# Shaping a nanobody against 8-oxo-dGTP diphosphatase

The target is an 8-oxo-dGTP diphosphatase from Terriglobia, or possibly one domain of it. The site is a patch where strands, loops and helices meet.

Target sequence: MKQVVAALLLKEDKILICQRTENQPHPLKWEFPGGKIEPHEEPVAALARELEEELGIRASIGRKVTTIQHNYGANNAVELHFYLVEEYQGELQNRIFRDIRWATRKELPAFDFLEADVAMVNDIASGRLELPVSR

Starting nanobody (VHH): QVQLVESGGGLVQVGGSLRLSCVVSGSIFDVALVGWYRQAPGKRREMVADILGDGYTTYAGSVKGRFTISRDNAKKTSYLQMNNVKPEDTGVYYCRLKHIKDYWGQGTQVTVSS

The predicted pose of the binder on its target:
């Protein structure tokens, strides 16, 4: 099972969401920034690396919010570990995505998210999954 | 309770213009994706344009530059301005509201004639 880390990157009442490119698997879907954990890599270190690579920031990785298992089919299952990120250094840059946006929590379900993320996105929007209001 | 009512369909000559409206009942309009889709006889329903609550728009390639989607959050209404229409624009046009749930209108017929 692939091990993936992702950030719920907060700014005030908004959360950063990222659009996949036309050339990726699941093209044009929305997701949260992150990526695969490399061999012998700790989850927090993996997420910090991915955020720097994708967005050019040095993030302070907070607590784990939830873990999601999703099965895309035979031999294609993922386990996603979501962490809070409330602080970072550097200038936010879109290095690899088709688009990045700060979206309010209530508007998240309007975006076409990856199937694995939809239930969590709906829970954030409804308030079933509570997230802090970041500075 | 969410309801969507399309209006403004009808007969239009090639090269002409027509404006469709979609009035939405319900508080979810402001945070939902509003879309316009169309279905020609014998074809699949296809996306024409959509617009997010903050005004960000996406268009199908076949209508880009000719059609304009807009929304008025105060009136809970979306508009599709169809300019320079072509015979291939003929079909039933549907309004869609996407949030946690997915809502569709009844459709309004647009017929492009020469």

Numbering runs sequentially along each chain, without an antibody scheme. All structures and outcomes here are model predictions, untested by experiment.

At the start, the binder's CDR1 lies against target Lys106, Glu107 and Ala110. CDR2 meets target Arg101 and Phe111, while CDR3 reaches Lys106, Pro109, Phe111 and Asn122. Each trial is built on, and compared with, the parent sequence, meaning the best design so far.

## CDR3 and the surface around target Pro109

Trial 1 is K98Y/I100F. Binder Lys98 hydrogen-bonds to the backbone of target Pro109 and Phe111, and binder Ile100 rests against Pro109 and Asn122. Computed binding goes up, and this becomes the parent sequence.

Tyr98 now covers target Pro109, Ala110 and Phe111. Phe100 contacts target Pro109, Asn122 and Ala125, and its backbone hydrogen-bonds to the first two. The pose shifts: binder Val31 and Leu33 lose their packing, while Met47 meets target Leu28, Tyr56 bonds to target Arg98, and Asp50 nears the like-charged target Asp112. The rings probably suit this largely nonpolar patch, though neither replacement can be credited alone.

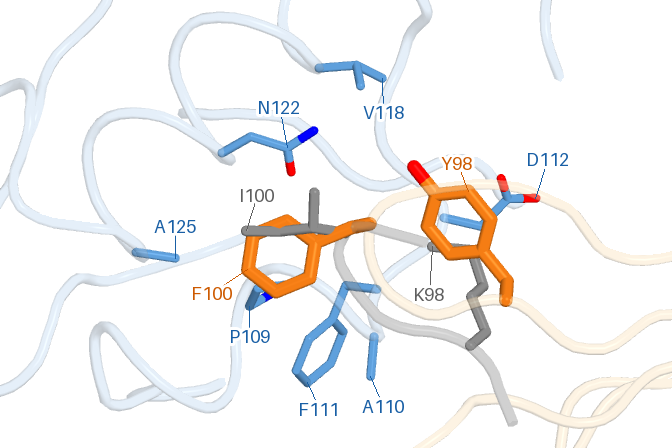
K98Y/I100F beside target Pro109, Phe111 and Asn122, with old side chains gray, new ones orange and target residues blue. The close-ups each come from a single predicted structure, whose polar contacts are dashed; a bond that most other predictions lack is treated as absent in the text.

Trial 2, Y98I/F100Y, changes the same rings flanking target Pro109. The variant is predicted to bind far more weakly. Tyr100 keeps the phenylalanine's contacts, but Ile98 touches only target Asp112, and binder His99 loses target Pro109 and Ala110. Lost packing around position 98 is a plausible cause, although the added hydroxyl at 100 may contribute.

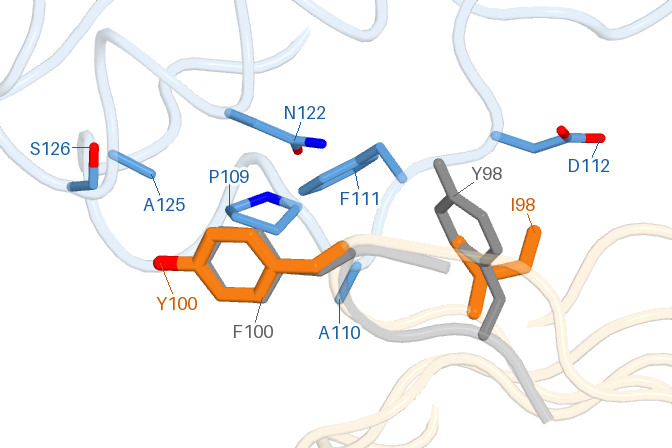
Y98I/F100Y with target Pro109, Phe111, Asp112 and Asn122.

## Polar contacts of CDR2 and CDR3

Trial 3 makes Y56H/T57M. Binder Tyr56 hydrogen-bonds to target Gln19, Arg98 and Asp99, whereas Thr57 only grazes that arginine. The pair underperforms badly in silico. His56 retains just the bond to target Asp99, and Met57 finds no lasting partner. Histidine may be too short to span these strand residues, but its effect is not separated from the methionine's.

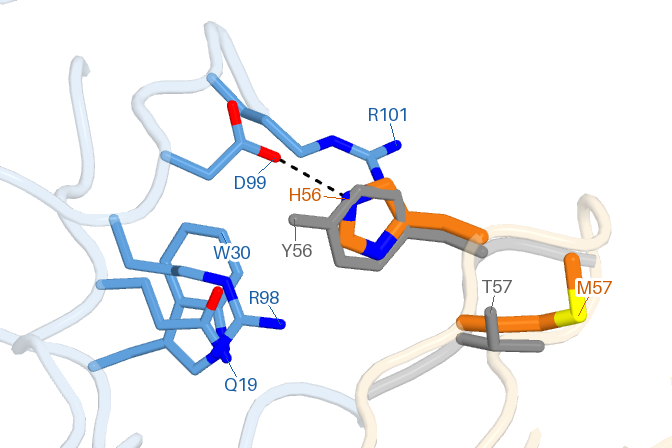
Y56H/T57M near target Gln19, Arg98 and Asp99.

Trial 4, R96I, replaces a binder arginine that forms a salt bridge with target Asp112 but also sits near the positive target Lys29. By the model, the variant is much less likely to bind. No reliable pose emerges, suggesting that the salt bridge is worth more than relief from the nearby repulsion.

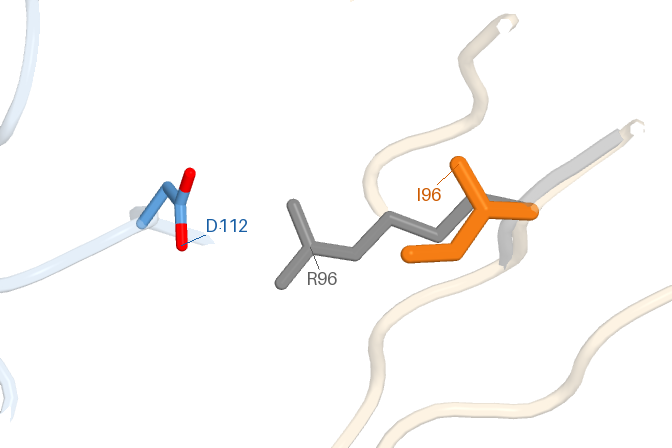
R96I laid onto the parent's pose, beside target Asp112.

## The edges of the site

In trial 5, F100W enlarges the binder ring lying against target Pro109, Asn122 and Ala125. The result is inferior by the score. Trp100 keeps that packing and reaches target Ser126, but its backbone bond to Asn122 disappears, and binder Tyr98 slips off Pro109. The extra bulk seems to disturb how the loop sits.

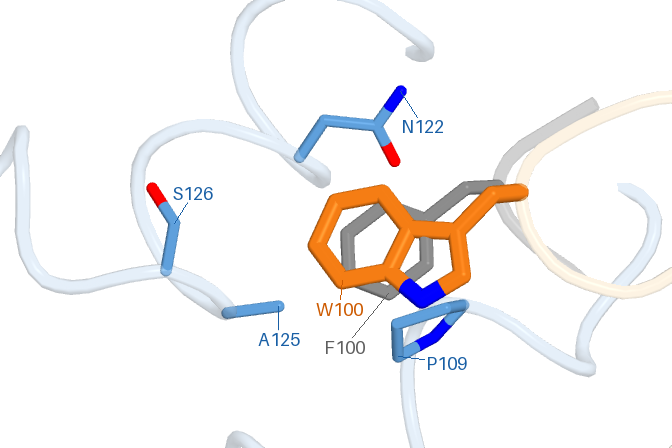
F100W with target Pro109, Asn122, Ala125 and Ser126.

Trial 6 is Y59V, at a CDR2 tyrosine that only brushes target Leu28. The variant outperforms its parent in silico and is carried forward. Val59 makes only marginal contact with target Arg98, so the contacts do not explain the gain.

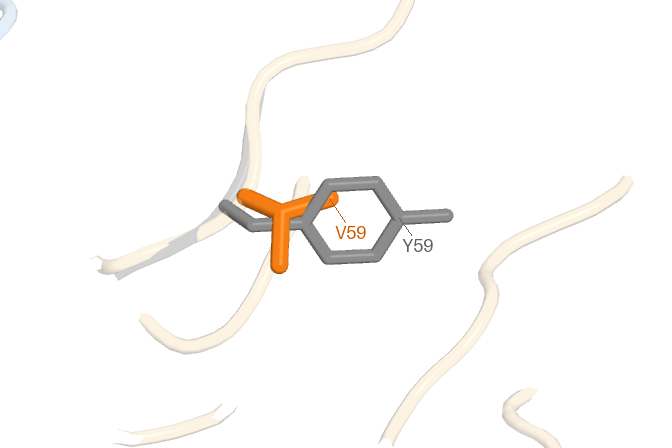
Y59V, with no target residue near enough to be drawn.

## CDR2 across the target strands and Phe111

Trial 7, D54Y, exchanges the binder aspartate that pairs with target Arg101. Computed binding drops sharply. The model cannot place the variant with confidence, probably because a neutral ring is no substitute for a salt bridge.

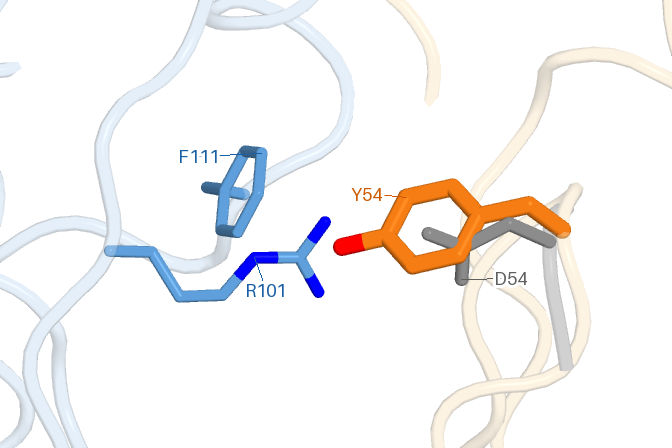
D54Y superimposed on the parent's pose, near target Arg101 and Phe111.

Trial 8 makes L52I where the binder leucine nestles against target Ala110 and Phe111. This variant is far inferior by the score. Ile52 keeps Phe111 but loses Ala110, which binder Leu33 picks up. Branching closer to the backbone may spoil the fit, though such modest contact changes hardly explain so large a drop.

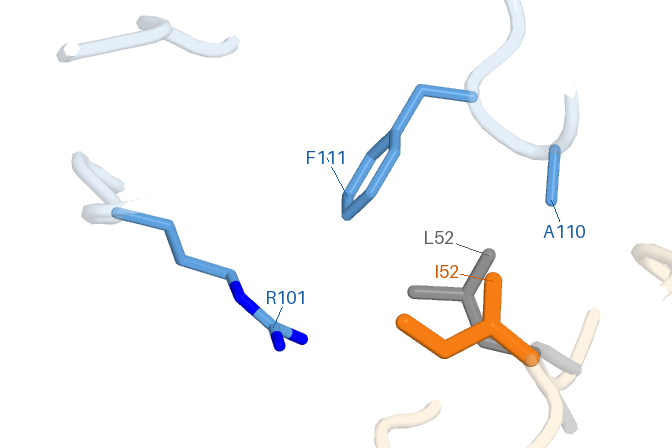
L52I beside target Arg101, Ala110 and Phe111.

Trial 9, T58S, removes a methyl group from a binder residue that bonds to target Gln19 and touches target Leu28. The variant is predicted to bind more tightly and becomes the parent sequence.

Ser58 hydrogen-bonds to both Gln19 and Arg98 of the target. Binder Tyr56 trades its bond to target Asp99 for one to Gln19, and binder Leu33 meets target Asp112. Meanwhile, binder Leu52 and Gly61 lose contact with target Ala110 and Glu22, respectively. The smaller side chain may let the hydroxyl settle more easily into the polar network.

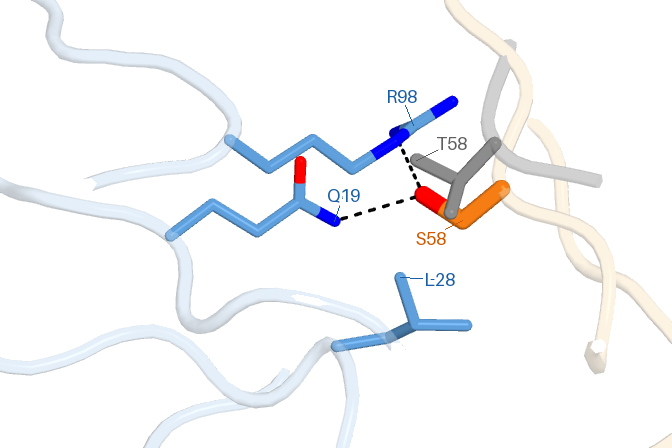
T58S with target Gln19, Leu28 and Arg98.

Trial 10, D54L, returns to the binder's salt bridge with target Arg101. The model finds binding much less likely and gives no dependable pose. Leucine is much nearer aspartate's size than tyrosine is, so the missing charge is the simplest explanation for both results.

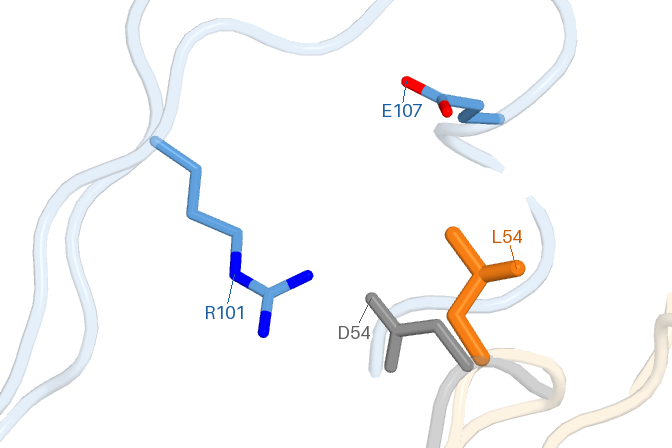
D54L laid onto the parent's pose, near target Arg101 and Glu107.

## Around target Ala110 and Phe111

Trial 11 combines L33F/L52M. Binder Leu33 leans on target Asp112, and Leu52 on target Phe111. Computed binding falls steeply, and no convincing complex forms. The space may not accommodate these new shapes, but either replacement could be responsible.

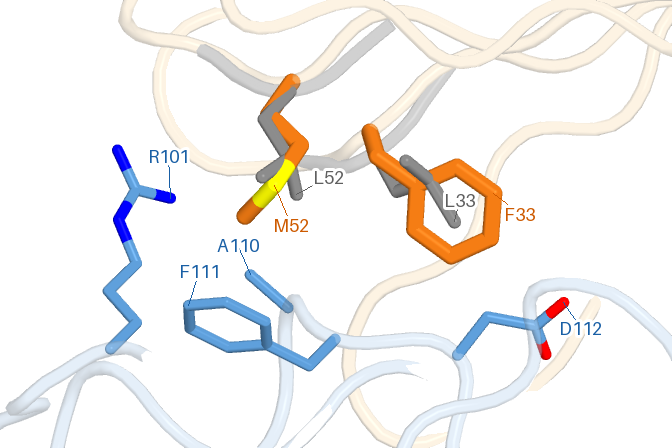
L33F/L52M with target Ala110, Phe111 and Asp112.

Trial 12, H99Y, alters the CDR3 histidine lying over target Pro109 and Ala110. It underperforms by a wide margin in silico. With no trustworthy pose to inspect, we can only suppose that the longer tyrosine fits poorly here.

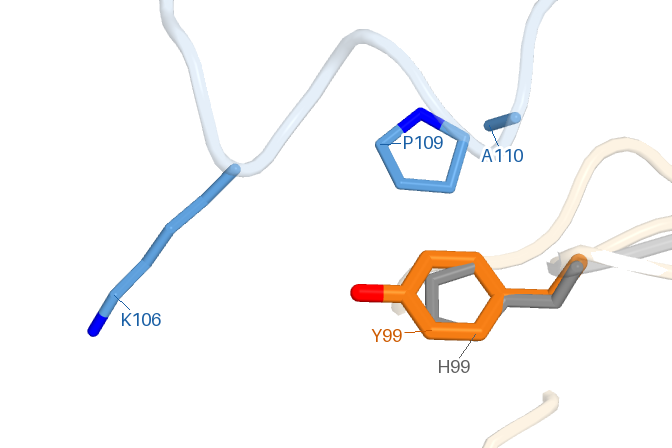
H99Y near target Lys106, Pro109 and Ala110.

## The binder's tyrosines and Ser58

Trial 13 is Y56V/S58G. Both original binder residues hydrogen-bond to target Gln19 and Arg98, and Tyr56 also lies against target Asp99 and Arg101. Predicted binding is far weaker, and the pose is uncertain. Neither new side chain can form a hydrogen bond, which likely dismantles the network.

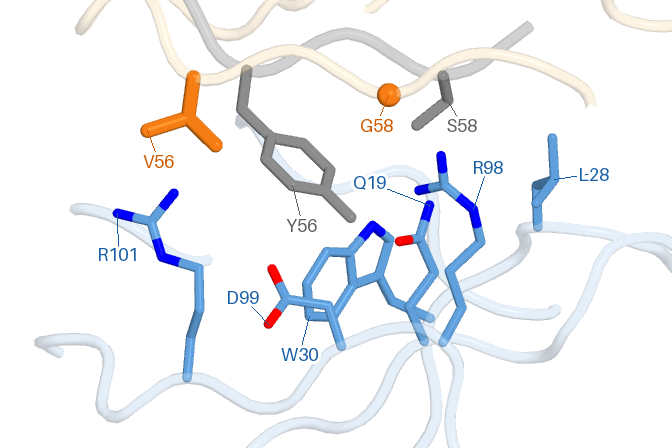
Y56V/S58G with target Gln19, Arg98, Asp99 and Arg101.

Trial 14, S58T/Y98Q, changes the serine bonded to target Gln19 and Arg98, along with the tyrosine covering target Pro109 through Phe111. The variant is greatly inferior by the score and cannot be placed reliably. Earlier parents held a pose with Thr58, so suspicion falls mainly on losing the ring, although Y98Q is not tested alone.

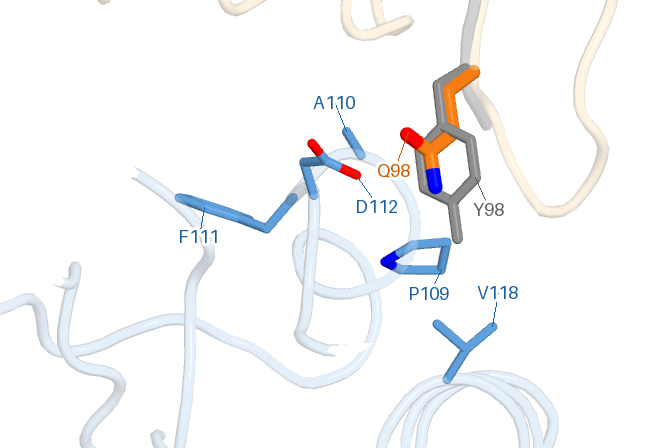
Y98Q laid onto the parent's pose, beside target Pro109, Ala110 and Phe111.

Trial 15 makes V31T/Y98L. Binder Val31 scarcely reaches target Ala110, while Tyr98 spans that residue and its neighbours. Computed binding goes far down, with no settled pose. Hydrophobicity alone may be insufficient at position 98, though the CDR1 replacement clouds that inference.

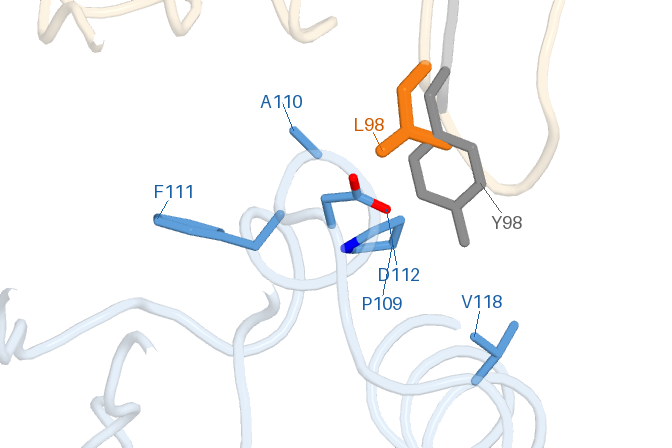
Y98L with target Pro109, Ala110, Phe111 and Asp112.

## The whole interface

The best design comes from trial 9 and carries T58S/Y59V/K98Y/I100F. It is predicted to bind far more tightly than the starting nanobody, with a confidently modelled interface.

Final sequence: QVQLVESGGGLVQVGGSLRLSCVVSGSIFDVALVGWYRQAPGKRREMVADILGDGYTSVAGSVKGRFTISRDNAKKTSYLQMNNVKPEDTGVYYCRLYHFKDYWGQGTQVTVSS

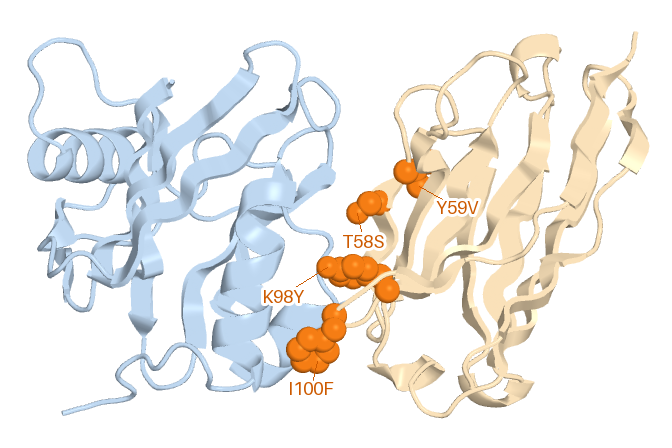
The final complex, with the target pale blue, the binder pale orange and side chains that differ from the start as orange spheres.

The predictions favor rings in CDR3 around target Pro109: Tyr98 extending to target Phe111, His99 over Ala110, and Phe100 reaching Asn122 and Ala125. On the strands, they favor hydroxyl groups from binder Tyr56 and Ser58, bonded to target Gln19 and Arg98. They also favor complementary charges, with binder Asp54 facing target Arg101 and binder Arg96 facing target Asp112. A further salt bridge, from framework Lys64 to target Glu22, is modelled but not probed. Leucine is preferred at binder position 52, against target Phe111, and valine over tyrosine at 59 for reasons that remain unclear.

The same predictions argue against neutralizing binder Asp54 or Arg96, giving up either interface tyrosine, or enlarging the rings at 99 and 100. Even a conservative replacement such as L52I can be costly, so side-chain shape deserves as much attention as chemical class.